# Editing a minibinder against a STAS/SEC14 domain protein

The target is a STAS/SEC14 domain-containing protein from Adhaeribacter radiodurans.

Target sequence: MMVYESDCFELEYLPEYCLLVVRWMGILEIEELVLMIRKIVEVVDKYKIENILLDATYVEASKSLTAIKTGPVLEYFTAPWPLPTIKKIARVTSGHDPYDEAITQQYQTLLQFKASNIEFRNFKHHYEAMFWLIDKIK

Its site spans several strands, their neighboring loops and a helix near the C-terminus. A 65-residue minibinder faces it with two helices.

Starting binder: MKKVTKKELAKLLLNEDEKAKEEYFRAVKAGASRAELRRRFRQHQRQFFRQLIALKMDDDEEVEV

Structure prediction before any mutation:
């Protein structure tokens, strides 16, 4: 069920897996990132969602890396928004990228610092992410 | 008509997804409009993801293609 869509991102709710799929394309801009995070929080709360799949396969990595390296953009992207029902967040990327590793490390560190029980992992393929989200792989 | 396992069909879908990603980024380099990029993104990813999830739930079950 598509619950939100715009020119740059969409949110699809799959109730059979308590899953929100977040799909993004193009370059991450601060205003679009803030809007996306706000919509994610709203939808998670509305449907009591437990799992998130961040589909970043269509993100333009080189431009995104430049934008993310600025501190304010990185803070908005990696900030832990209030997601009290979320157990797992999987991110799917188009390939190996130093930006992806940096974002993953910062987010995992912040979750551990706030004593959050949310697990966060990057994957290369959607099926790997999905199997991890539904506990078919460790 | 051939029979394949769900695991084998998932590999075929993954190959099609990789080709679709290459075509998308090639279109970005060629200056394709945002409306065209949005159409490619929506049409492919919505179908691919749901098909892949459905097939992966029981890897050894055979299906007809």
């Amino acid at each position: 069920m598509m619950v939100y869509e715009s020119d740059c991102f969409e949110l699809e709710y799959l109730p059979e897996y308590c899953l929100l799929v977040v799909r993004w394309m193009g370059i991450l801009e601060i205003e679009e990132l803030v809007l996306m995070i706000r919509k994610i929080v709203e939808v998670v709360d509305k449907y009591k969602i437990e799992n998130i799949l961040l589909d970043a396969t269509y993100v333009e990595a080189s431009k995104s890396l430049t934008a993310i390296k600025t501190g304010p953009v990185l803070e908005y992207f990696t900030a832990p928004w209030p997601l009290p029902t979320i157990k797992k967040i999987a991110r799917v990327t188009s390939g190996h990228d130093p930006y992806d590793e940096a974002i993953t490390q910062q987010y995992q560190t912040l979750l551990q610092f706030k004593a959050s029980n949310i697990e966060f992992r990057n994957f290369k393929h959607h099926y790997e992410a999905m199997f991890w989200l539904i506990d078919k792989i460790k | 008509m051939k029979k394949v396992t769900k695991k084998e069909l998932a590999k075929l879908l993954l190959n099609e997804d990789e080709k679709a990603k290459e075509e998308y980024f090639r279109a970005v380099k060629a200056g394709a409009s945002r409306a065209e990029l949005r159409r490619r993104f929506r049409q492919h990813q919505r179908q691919f993801f749901r098909q892949l999830i459905a097939l992966k739930m029981d890897d050894d079950e055979e299906v007809e293609v």

Every structure and every effect of an edit here is computed, not measured. Each step is compared with the baseline, the best design so far.

## 1. K21M/F25M

How would binding shift if the binder took on K21M/F25M?

It would likely weaken. In the baseline, Lys21 and Phe25 of the binder's first helix both rest against target Tyr58. With methionines there, no reliable pose emerges, so neither edit can be singled out.

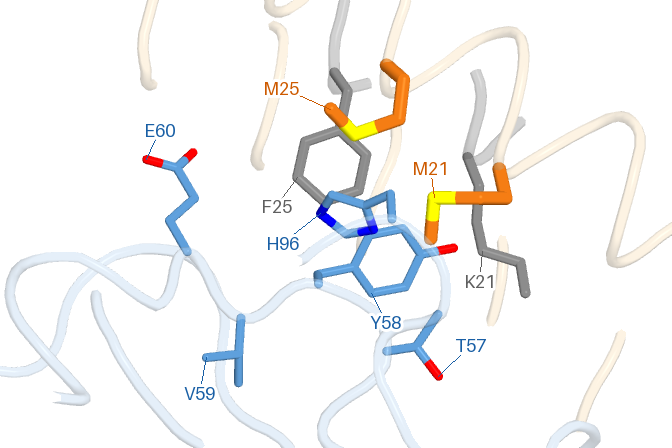
K21M/F25M near target Tyr58, Val59 and Glu60, with old side chains gray, new ones orange and target residues blue. Here and below, any dashes link polar atoms that lie close in one sampled model; the text goes by what most predictions agree on, which may be fewer bonds.

## 2. F41Q

How does F41Q change binding?

It leaves predicted binding about as is, and the baseline stays. Phe41, in the binder's second helix, lies against target Glu10, Arg23, Trp24, Met25 and Tyr58. Glutamine keeps Met25 and Tyr58 and hydrogen-bonds to the Trp24 backbone, which may offset the lost packing.

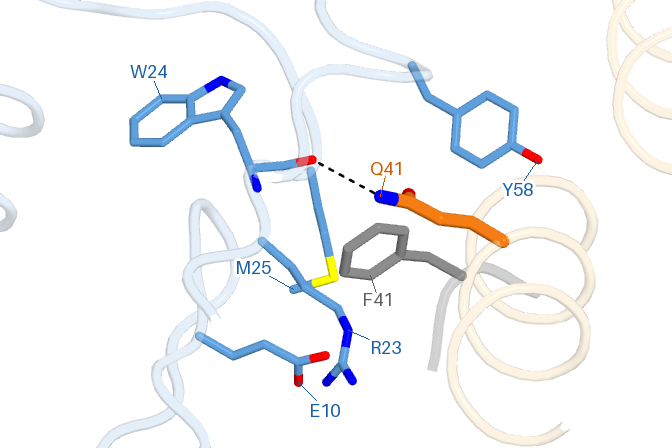
F41Q with target Glu10, Arg23, Trp24, Met25 and Tyr58.

## 3. Y24I/L52W

Is Y24I/L52W a gain or a loss for binding?

A predicted loss. Binder Tyr24 leans on target Tyr58, and binder Leu52 on target Tyr127. The variant has no dependable pose, so contacts cannot tell whether the lost ring or the added bulk is responsible.

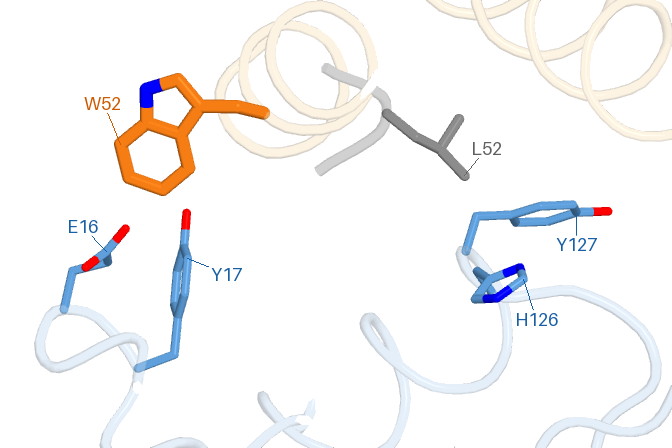
L52W laid onto the earlier design's pose, near target Tyr17, His126 and Tyr127.

## 4. R34Y/Q51M

Does R34Y/Q51M raise affinity?

Yes, predicted affinity improves greatly, and this becomes the baseline. Both edits sit in the binder's second helix. Arg34 only grazes the target, whereas tyrosine packs against target Asp7 and Met25 and hydrogen-bonds to the Asp7 backbone. Gln51 has no stable partner, whereas methionine settles against target His126, Tyr127 and Met130, a surface suited to a flexible nonpolar chain. Either or both may drive the gain.

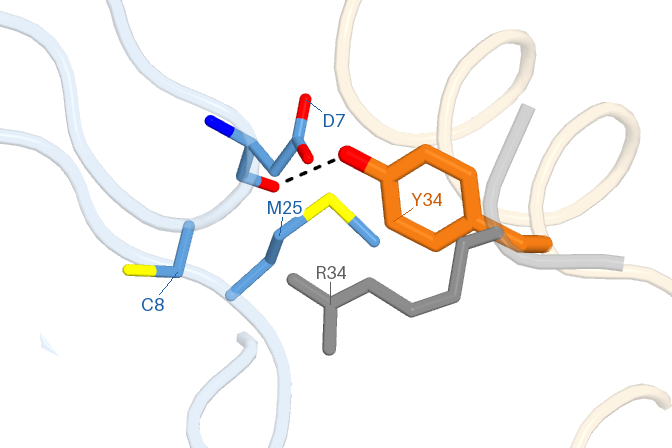
R34Y with target Asp7, Cys8 and Met25.

## 5. F41R

What would F41R do to binding?

It would likely weaken it, so Phe41 stays. Arginine keeps target Met25 and Tyr58 but lets go of Glu10, Arg23 and Trp24, and binder Tyr34 loses its backbone hydrogen bond. Since neutral glutamine is tolerated in step 2, a long, positive side chain near target Arg23 may be the trouble.

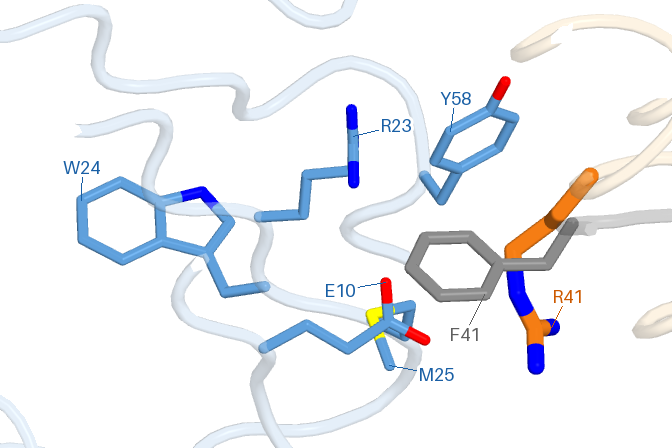
F41R with target Glu10, Arg23, Trp24, Met25 and Tyr58.

## 6. L14M

How does L14M affect binding?

It boosts predicted binding and joins the baseline. In the binder's first helix, Leu14 touches target His125, while methionine reaches Tyr127 too, probably because it is longer and unbranched. Salt bridges also appear from binder Glu18 to target Lys124 and from binder Lys56 to target Glu16.

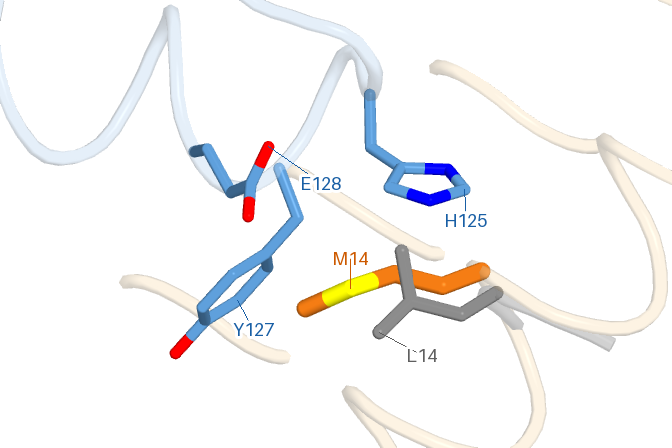
L14M with target His125, Tyr127 and Glu128.

## 7. A20G/Y24F

Does A20G/Y24F count as a gain or a loss?

A large predicted loss. Binder position 20 only brushes target Tyr58 either way, and Phe24 keeps Tyr58 while adding target Met25. These contacts do not explain the drop. Glycine may loosen the first helix, or the tyrosine hydroxyl may matter.

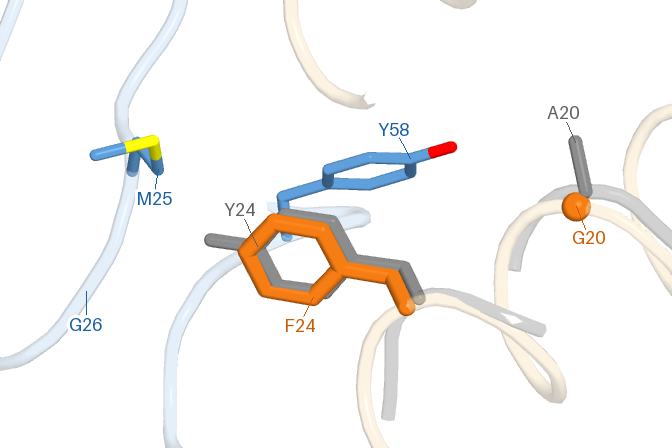
A20G/Y24F with target Met25, Gly26 and Tyr58.

## 8. E18Q/L52A

Is E18Q/L52A an affinity-raising pair?

No, it reduces predicted affinity. Binder Glu18 forms a salt bridge with target Lys124 and packs against His125, while neutral glutamine hardly reaches either. Binder position 52 makes only glancing contact as leucine or alanine. The lost charge is a plausible cause, though it is not tested alone.

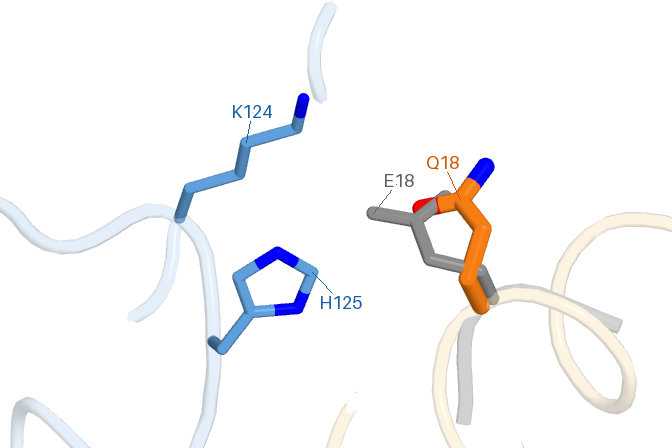
E18Q with target Lys124 and His125.

## 9. F25I/L55M

How would binding respond to F25I/L55M?

It would likely weaken sharply. Binder Phe25 covers target Tyr58, Val59 and Glu60, but isoleucine holds no lasting contact. At binder position 55, methionine meets the same target residues as leucine: Tyr127, Met130, Phe131 and Ile134. That makes the missing ring the likelier cause.

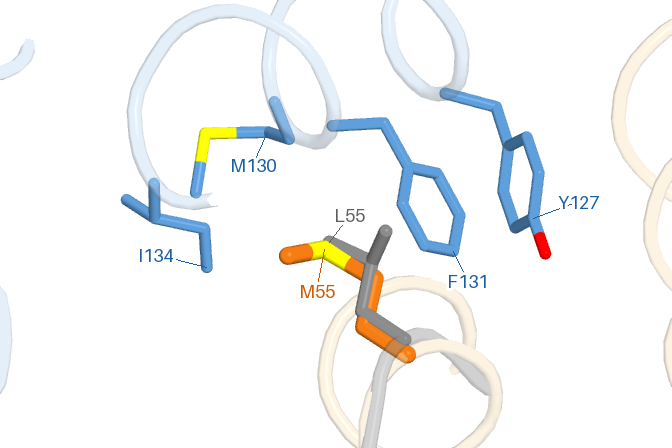
L55M with target Tyr127, Met130, Phe131 and Ile134.

## 10. K6R/A54M

How does K6R/A54M alter binding?

It erodes predicted binding. Binder Lys6 and Ala54 both skim target Tyr127. Methionine packs against that ring, but arginine sits near target Lys136, positive beside positive. Repulsion may outweigh the new packing, and binder Phe48 also slips off target Met130.

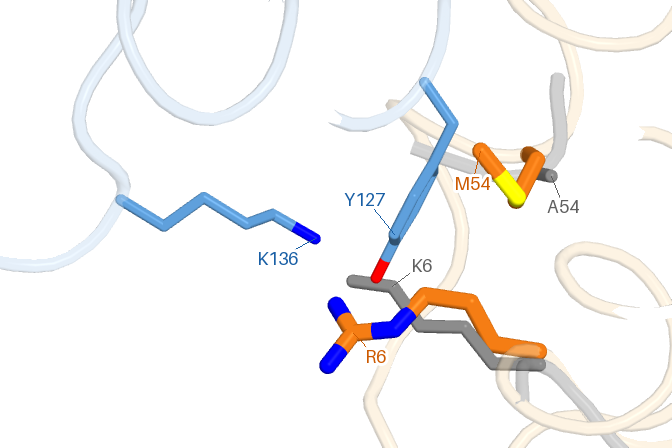
K6R/A54M with target Tyr127 and Lys136.

## 11. F25L/Y34R

Would you call F25L/Y34R a gain or a loss?

A predicted loss. Like isoleucine, leucine at binder position 25 fails to hold the target's Tyr58 loop. Restoring binder Arg34 gives a salt bridge with target Asp7 but gives up tyrosine's backbone hydrogen bond and its packing on target Met25. Either lost ring could matter.

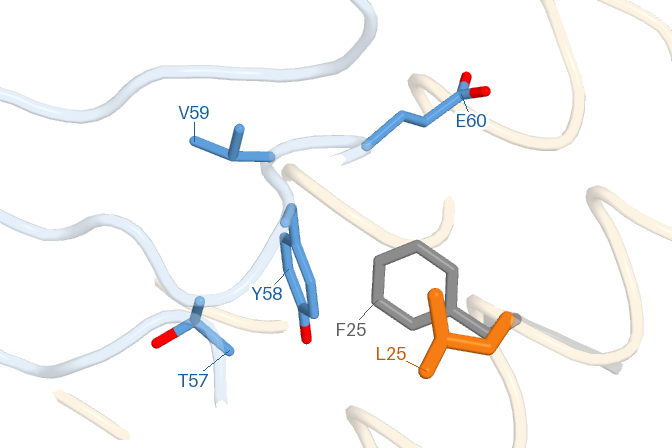
F25L with target Thr57, Tyr58, Val59 and Glu60.

## 12. Y24I

Is Y24I alone a gain-of-affinity edit?

No, predicted affinity falls steeply. Isoleucine still touches target Tyr58, but neighboring binder Phe25 loses that ring, and the salt bridge from binder Glu18 to target Lys124 disappears. Tyr24 may help seat the whole first helix in a way a short, branched side chain cannot.

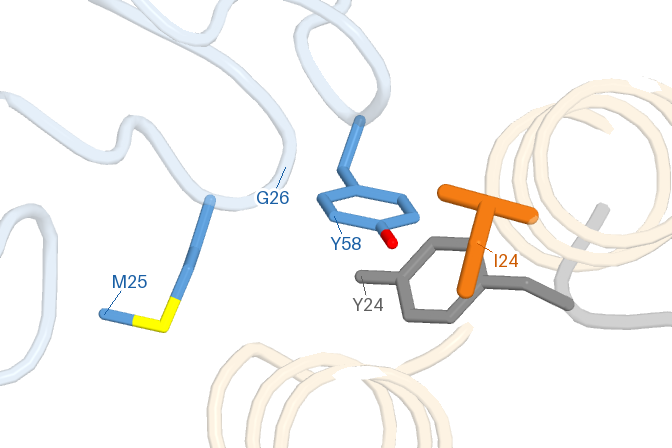
Y24I with target Met25, Gly26 and Tyr58.

## 13. E18D/F49Y

How would binding shift with E18D/F49Y?

It would probably strengthen, and this becomes the baseline. At binder position 18, the shorter aspartate stays against target His125 and trades the Lys124 salt bridge for a hydrogen bond to that histidine. Binder Phe49 has no consistent partner in the preceding baseline, but tyrosine, with its added hydroxyl, packs against target Glu12 and hydrogen-bonds to it. The two edits' shares cannot be separated.

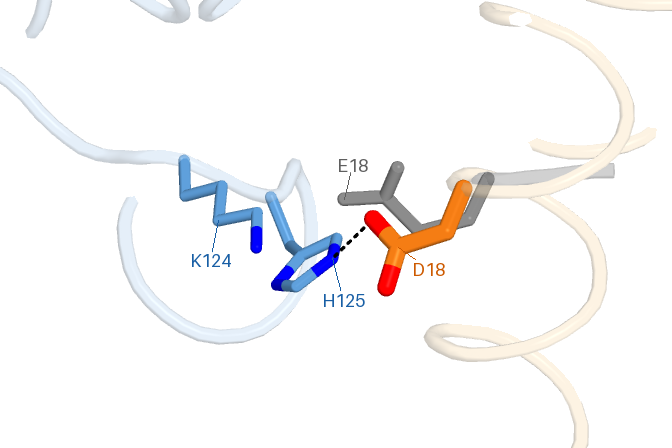
E18D with target Lys124 and His125.

## 14. Q45K

What does Q45K do to binding?

Predicted binding stays about the same, so the edit is not kept. Gln45, in the binder's second helix, rests on target Arg23. Lysine adds a salt bridge with target Glu10 but brings its charge close to Arg23, and binder Arg38 loses its bridge to target Glu5. These effects may cancel.

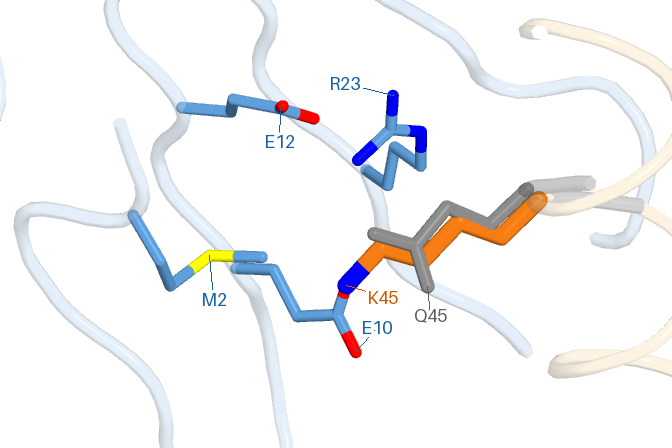
Q45K with target Glu10, Glu12 and Arg23.

## 15. K21V/Q45K

Is K21V/Q45K a gain or a loss?

A predicted loss, with a shifted pose. Binder Lys21 lies against target Thr57 and Ser94, while valine moves to Tyr58. Binder Lys45 leaves target Arg23, forming a salt bridge with Asp55 and a hydrogen bond with Thr57. Since Q45K alone is neutral, valine or the combination probably unsettles the fit.

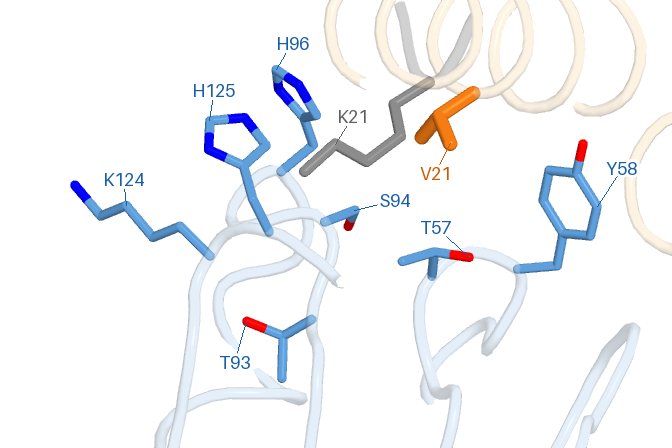
K21V with target Thr57, Tyr58 and Ser94.

## 16. F41R

Does F41R raise affinity on the current baseline?

No, it cuts predicted affinity heavily. Arginine again keeps only target Met25 and Tyr58. The hydrogen bonds from binder Arg38 to the target's Asp7 backbone and from binder His44 to target Asp55 also vanish, suggesting a disturbance that spreads along the second helix.

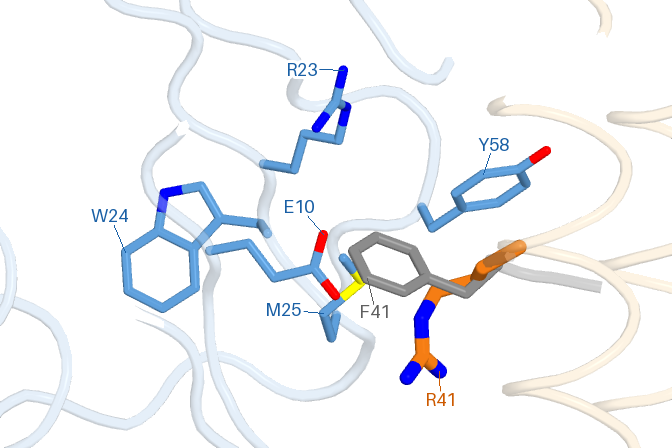
F41R with target Glu10, Arg23, Trp24, Met25 and Tyr58.

## 17. D17E/K21V

How would binding change under D17E/K21V?

It would probably not shift much, and the baseline stays. Binder Asp17 scarcely reaches target His125 and His126, while the longer glutamate packs against both and hydrogen-bonds to His126. Binder Val21 keeps target Ser94 but not Thr57, and binder His44 loses its own bond to His126. Gains and losses may balance.

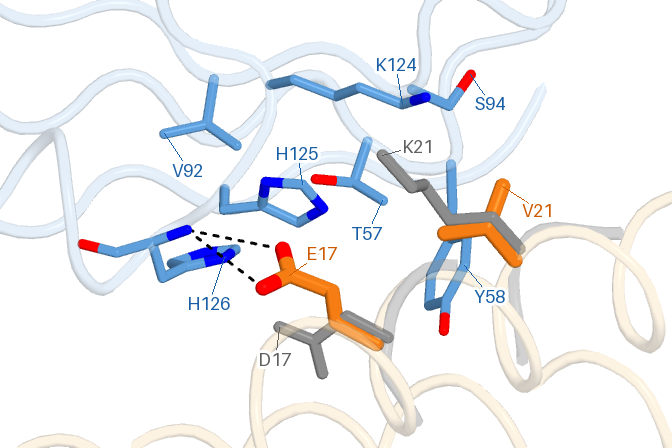
D17E/K21V with target Thr57, Ser94, His125 and His126.

## 18. F41R/H44A

What effect does F41R/H44A have on binding?

It erodes predicted binding. Binder Arg41 hydrogen-bonds to the target's Met25 backbone but again abandons Glu10, Arg23 and Trp24. Binder His44 hydrogen-bonds to target Asp55 and His126, while alanine merely touches Tyr58. F41R is already unfavorable alone, so this step does not establish the value of His44.

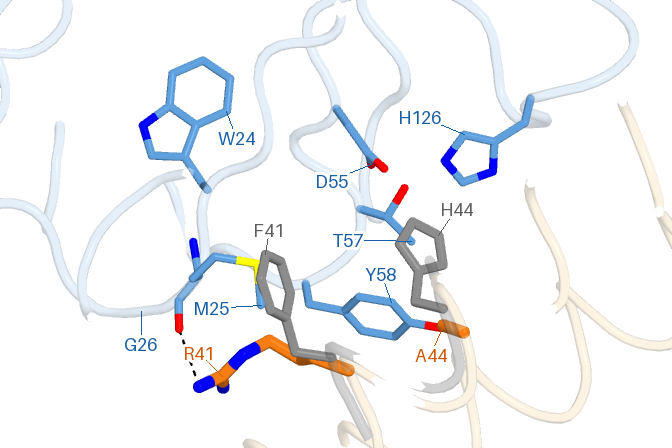
F41R/H44A with target Met25, Asp55, Tyr58 and His126.

## What this target wants

The best design comes from step 13 and carries L14M/E18D/R34Y/F49Y/Q51M. It has a confidently modelled interface and is predicted to bind far better than the start.

Final binder: MKKVTKKELAKLLMNEDDKAKEEYFRAVKAGASYAELRRRFRQHQRQFYRMLIALKMDDDEEVEV

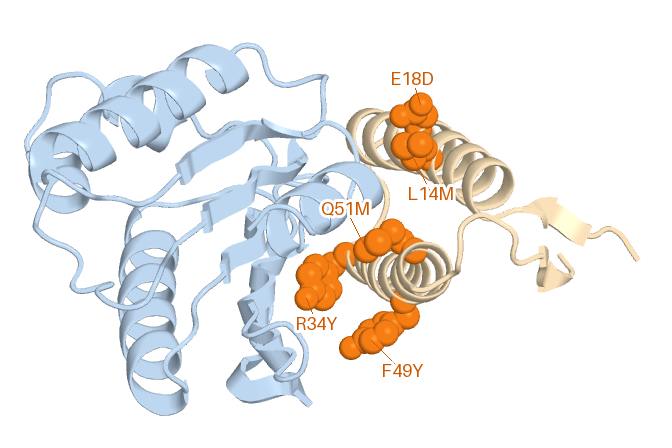
The final complex, with the target pale blue, the binder pale orange and side chains that differ from the start as orange spheres.

The predictions favor aromatic side chains around target Tyr58: binder Tyr24, Phe41 and, on evidence from paired edits, Phe25. Along the target's His125 to Ile134 stretch, they favor nonpolar packing from binder Met14, Phe48, Met51 and Leu55, with Met14 the only gain shown in isolation.

The favored design also places hydrogen-bonding side chains at the binder's contact points with polar groups: Tyr34 at the target's Asp7 backbone, Tyr49 at Glu12, Asp18 at His125, and His44 at Asp55 and His126. An added salt bridge is not enough by itself, as Q45K shows.

The predictions argue most clearly against arginine at binder position 41 and isoleucine at 24. With less certainty, they disfavor aliphatic side chains at 25, glycine at 20 together with phenylalanine at 24, loss of the acid at 18, and positive charge near target Lys136.